Student: Which surface of the target, a PRD domain-containing protein from Companilactobacillus, does this 65-residue minibinder cover?

Target: MQNKWDIPEISKIIKESKYPKGTLDILKYTLGEMHKRGIILTELQLTVLTNHLAEMVMRSRDNNPLDPVDEALFNGVSDKSLDLAKNITERIGNLAPSEPLVLSIHFENAIENN

Starting binder: MTREEAEELFERAAGRDQEALREILEMRREKREAVLILLSQYTASSRRSVERGRRLFREFLERQQ

Computed backbone of the complex, before any changes:
């Protein structure tokens, strides 16, 4: 088993986040779920995802919900990406309906790596 | 897209300009890594995330040279 989150930039994002433990926990969960689905990230994609997850945890715990987005803009996202994003969003909890839509773009981009 | 146009889009995303979100997502197929950075900036809720997004975007633009 290898800890991809030991990359220095990833560790820095987690350590500097408002909720380091919560961010680390959800990152580990997310990477596990991605591994099950065969989704592989580039280093930049992982960095941006980690930062985004830290922000989601903060929005959840600080009760600062993300503004609504136009759902039609996300119509092209695959069911695979959206279902994963919903899974992660529900795991964090207390997040606005726009969160799985935005998060799904991260997974959709990763799937398109191949 | 010129560097100046990309930087302007970044600032519009930071200001939560609703049309900027559409523009970001429309480039998804051509500028996949820029999309993630710009989308992250659009949704950033903390100063740390804004600062990190700005650095990552600058580094991305430098690599496109």

Tutor: A mostly helical face with adjoining loops, mixing hydrophobic, polar and charged side chains. All structures and outcomes here are computed predictions, unconfirmed by experiment. Each variant is compared with the incumbent, the best design so far, and mutations always refer to the binder.

Student: Binder Ala44, in a loop, grazes target Glu55. What does Ala44Tyr do?

Tutor: Predicted binding is reduced. Tyrosine lies against target Asn51 and Glu55 and hydrogen-bonds to Asn51, but binder Ser40 switches partners, and binder Arg16 and Arg28 lose salt bridges. The bulky ring may shift the fit.

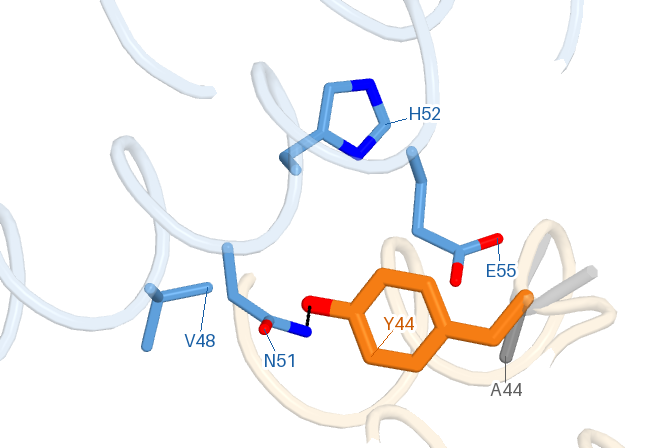
Ala44Tyr near target Asn51, His52 and Glu55, with the old side chain gray, the new orange and target residues blue. Throughout, dashed lines are the polar contacts of just the one model drawn; the description keeps to bonds found in a majority of the models.

Student: Binder Arg32 contacts target Asn109, Glu112 and Asn113, while binder Ser45 hydrogen-bonds to target Glu55 and Arg59. What about Arg32Lys with Ser45Ala?

Tutor: Predicted binding is essentially unchanged. Lysine loses Asn113 but forms a salt bridge with Glu112, and alanine loses Arg59. Both keep their own backbone hydrogen bonds, which may matter more.

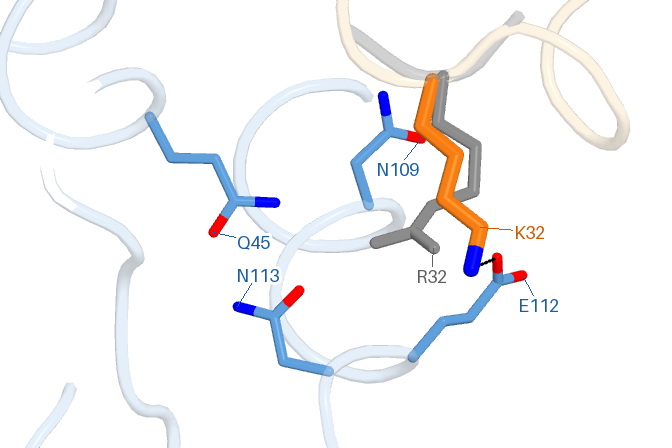
Arg32Lys beside target Asn109, Glu112 and Asn113.

Student: And Gln18Ile, at a position with no lasting target contact?

Tutor: It performs about the same in silico. Isoleucine finds no partner either, which probably explains it.

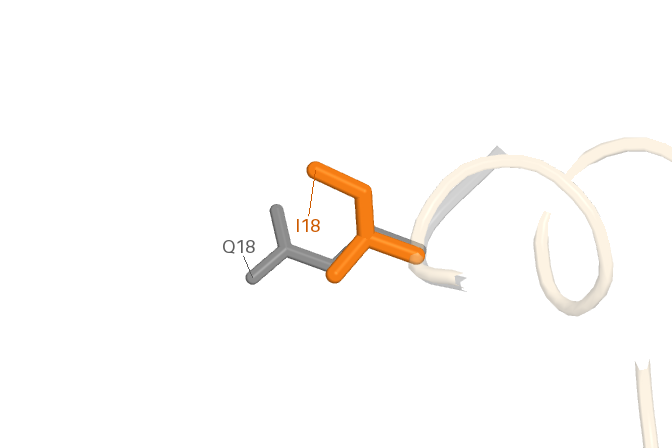
Gln18Ile, with no target residue close enough to draw.

Student: Binder Val35 brushes target Ile105 and Asn109. How does Val35Ile fare?

Tutor: Predicted binding stays level. The extra carbon leaves those contacts just as faint, suggesting a peripheral position.

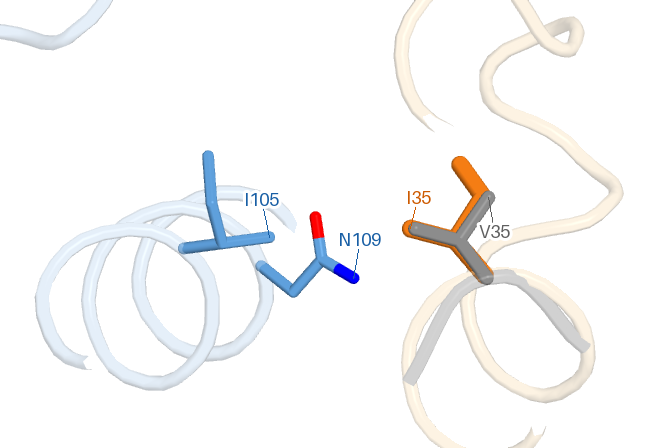
Val35Ile near target Ile105 and Asn109.

Student: What about Arg32Pro, replacing the arginine that meets target Asn109, Glu112 and Asn113?

Tutor: This variant is predicted to bind more tightly and becomes the incumbent. Proline keeps only the backbone hydrogen bond to Asn109. Elsewhere, binder Thr43 meets target His52, and binder Ser45 and Ser49 gain hydrogen bonds to target Glu55. Proline may steady the start of the third helix, where its rigid ring is easily accommodated.

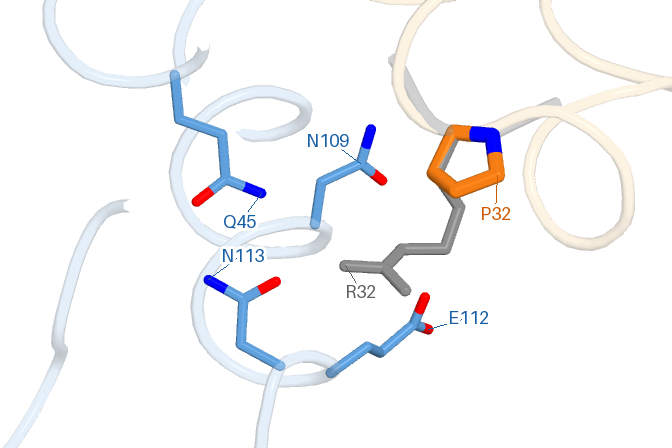
Arg32Pro beside target Asn109, Glu112 and Asn113.

Student: Binder Arg28, in the second helix, rests against target Ile105 and Asn109 and pairs with Glu112. What follows from Arg28Ala?

Tutor: It underperforms in silico. Alanine reaches none of them, so arginine's length, charge or both probably contribute.

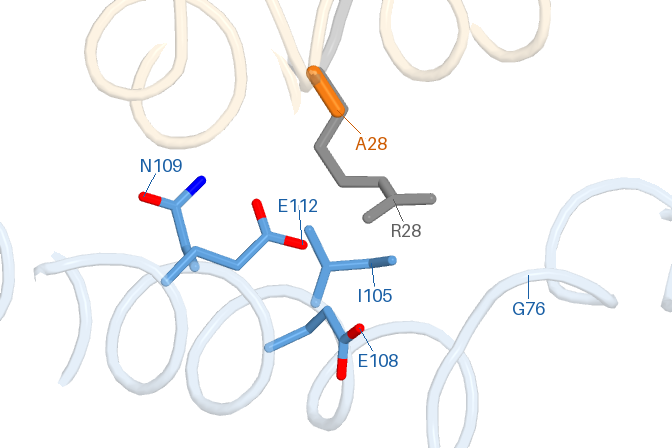
Arg28Ala near target Ile105, Asn109 and Glu112.

Student: In the same helix, Leu25 nestles against target Leu73, Phe74 and Ile105. And Leu25Glu?

Tutor: Predicted binding is sharply reduced. Glutamate retains only Leu73. Placing a charge against this hydrophobic patch is probably costly, since nothing there replaces the water it sheds.

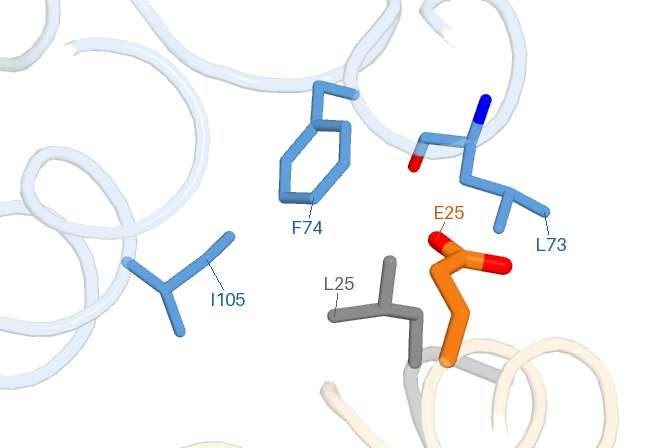
Leu25Glu beside target Leu73, Phe74 and Ile105.

Student: Binder Glu33 leans on target Leu44, and binder Ala44 skims target Glu55. What do Glu33Asp and Ala44Ser do together?

Tutor: They outperform the incumbent in silico, and both are carried forward. Aspartate still meets Leu44, while serine lightly contacts target Asn51 and Glu55. These contacts don't explain the gain, and neither mutation can be credited alone.

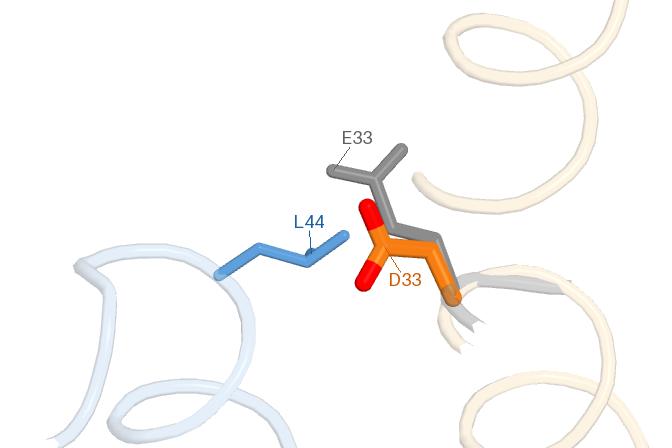
Glu33Asp beside target Leu44.

Student: With binder Asp33 now against target Leu44, what does Asp33Ser do?

Tutor: The variant is predicted to bind more weakly. Serine hardly reaches Leu44, and binder Ser40 loses its hydrogen bond to target Asn51. The position may need more bulk, or the charge that glutamate and aspartate share.

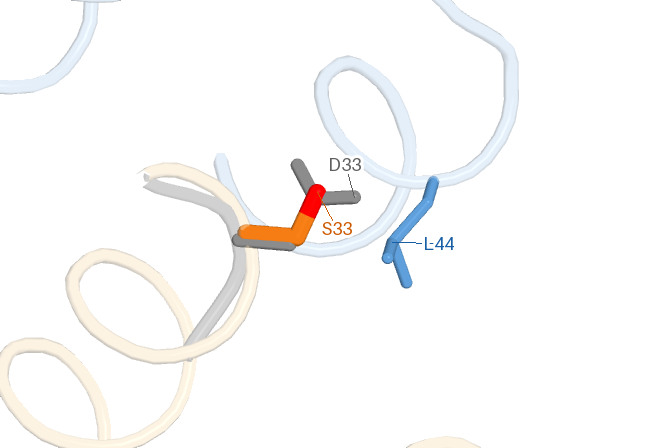
Asp33Ser beside target Leu44.

Student: Binder Leu36, in the third helix, sits among target Gln45, Ile105, His106 and Asn109. How about Leu36Glu?

Tutor: There is no real change in predicted binding. Glutamate exchanges Ile105 for target Val48 and hydrogen-bonds to His106 and Asn109. Those polar partners may offset the cost of the charge.

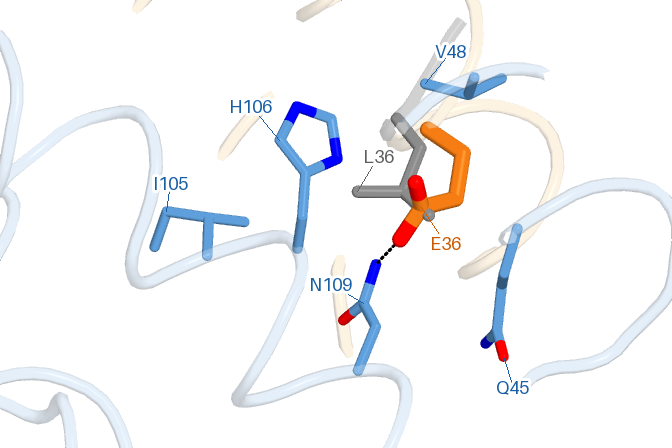
Leu36Glu among target Val48, Ile105, His106 and Asn109.

Student: And Leu36Met, from the same leucine in the same pocket?

Tutor: It roughly matches the incumbent in silico, so leucine stays. Methionine swaps target Gln45 for Val48 and keeps the rest. This partly polar pocket seems to accept varied chemistry of similar size.

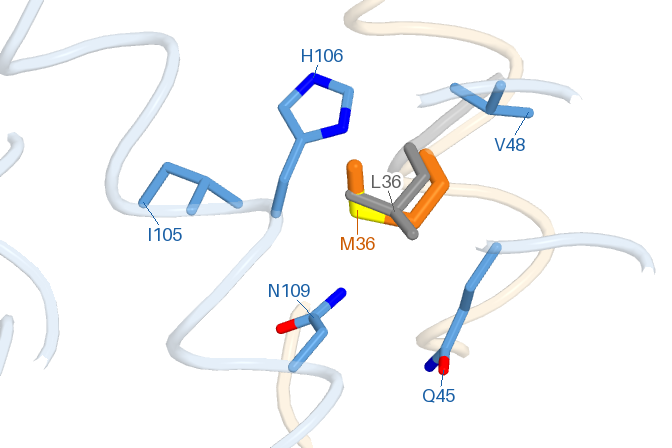
Leu36Met among target Val48, Ile105, His106 and Asn109.

Student: Binder Leu21 touches target Val69 and Leu73, and binder Arg28 now lies against target Ile105. What about Leu21Phe with Arg28Asp?

Tutor: The pair underperforms by a wide margin in silico. Phenylalanine adds target Phe74, but aspartate loses touch with the target. Given Arg28Ala, losing arginine is a plausible cause, though the larger ring could also hurt.

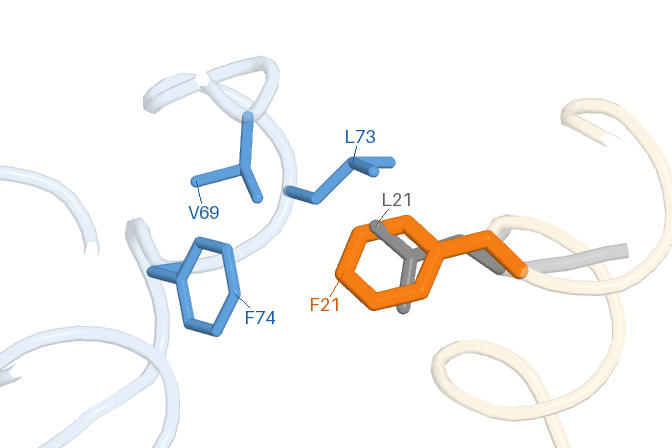
Leu21Phe beside target Val69, Leu73 and Phe74.

Student: The backbone of binder Ser45, in the loop, hydrogen-bonds to target Glu55. What happens with Ser45Asp?

Tutor: Predicted binding is improved, making this the incumbent. Aspartate keeps that bond and settles against target Arg59 in a salt bridge. The attraction apparently outweighs repulsion from nearby Glu55.

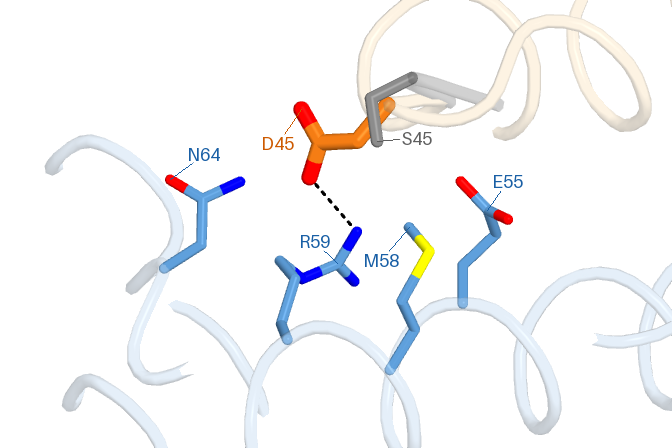
Ser45Asp near target Glu55, Met58 and Arg59.

Student: Binder Ser49, in the fourth helix, hydrogen-bonds to target Asn51 and touches Glu55. And Ser49Gly?

Tutor: Expect it to bind more weakly. Glycine keeps only glancing contact with both. The missing hydroxyl is a likely cause, and glycine may also loosen the helix.

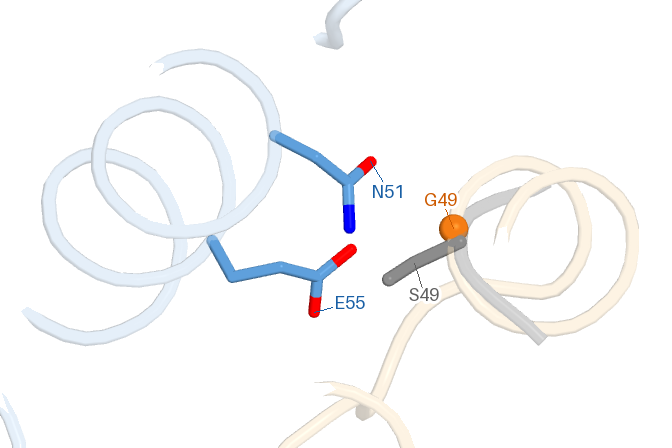
Ser49Gly beside target Asn51 and Glu55.

Student: Binder Arg22 lies along target Leu73, and binder Pro32 has its backbone bond to target Asn109. What of Arg22Leu with Pro32Asn?

Tutor: Predicted binding is greatly reduced. Leucine still meets Leu73, but asparagine loses the backbone bond, and binder Arg28 also lets go of Asn109. Removing proline may unsettle this region, although the two mutations' effects cannot be separated.

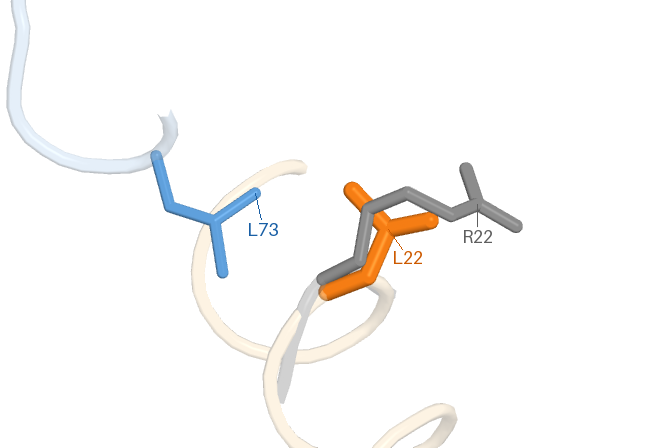
Arg22Leu beside target Leu73.

Student: Binder Arg16, in a loop, forms a salt bridge with target Asp67. How does Arg16His do?

Tutor: It underperforms the incumbent in silico. Histidine, shorter and mostly neutral, makes no lasting contact. A new salt bridge between binder Arg29 and target Glu112 apparently fails to compensate.

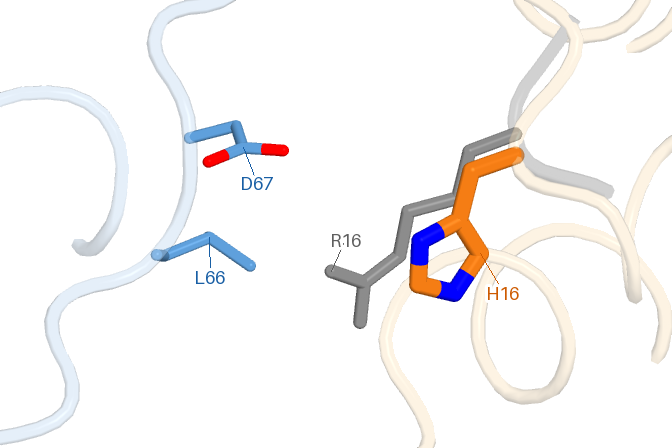
Arg16His near target Leu66 and Asp67.

Student: Which design is best overall?

Tutor: The one carrying Arg32Pro, Glu33Asp, Ala44Ser and Ser45Asp. It is predicted to bind far more tightly than the starting design, with a confidently modelled interface.

Final binder: MTREEAEELFERAAGRDQEALREILEMRREKPDAVLILLSQYTSDSRRSVERGRRLFREFLERQQ

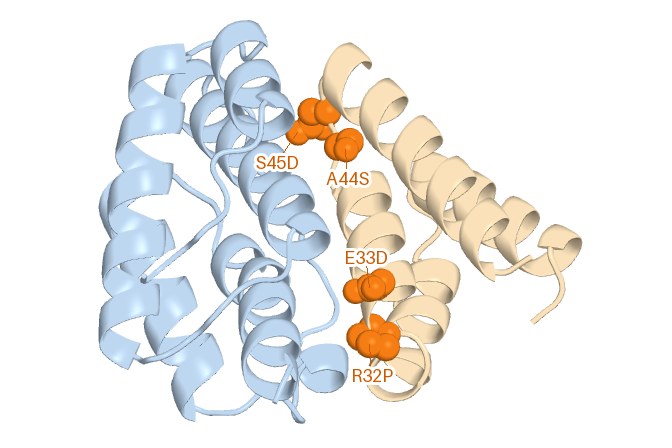
The final complex, with the target pale blue, the binder pale orange and side chains that differ from the start as orange spheres.

Student: So what does this target want from a binder?

Tutor: The predictions favor hydrophobic side chains over target Val69, Leu73, Phe74, Val102 and Ile105. Binder Leu21, Leu25 and Leu39 supply them, with the clearest evidence for Leu25. Around that patch, they favor complementary charges: binder Arg16 for target Asp67, binder Arg28 for target Glu112, and binder Asp45 for target Arg59. Binder Arg52 and Arg55 likewise pair with target Glu16 and Glu9, though no variant tests them.

On the binder, they also favor proline at 32, an acidic residue at 33, a small one at 44 and a hydrogen-bonding serine at 49, while 36 accepts leucine, methionine or glutamate. They weigh against an acid at 25, a bulky ring at 44, glycine at 49, and shorter replacements for the arginines at 16 and 28.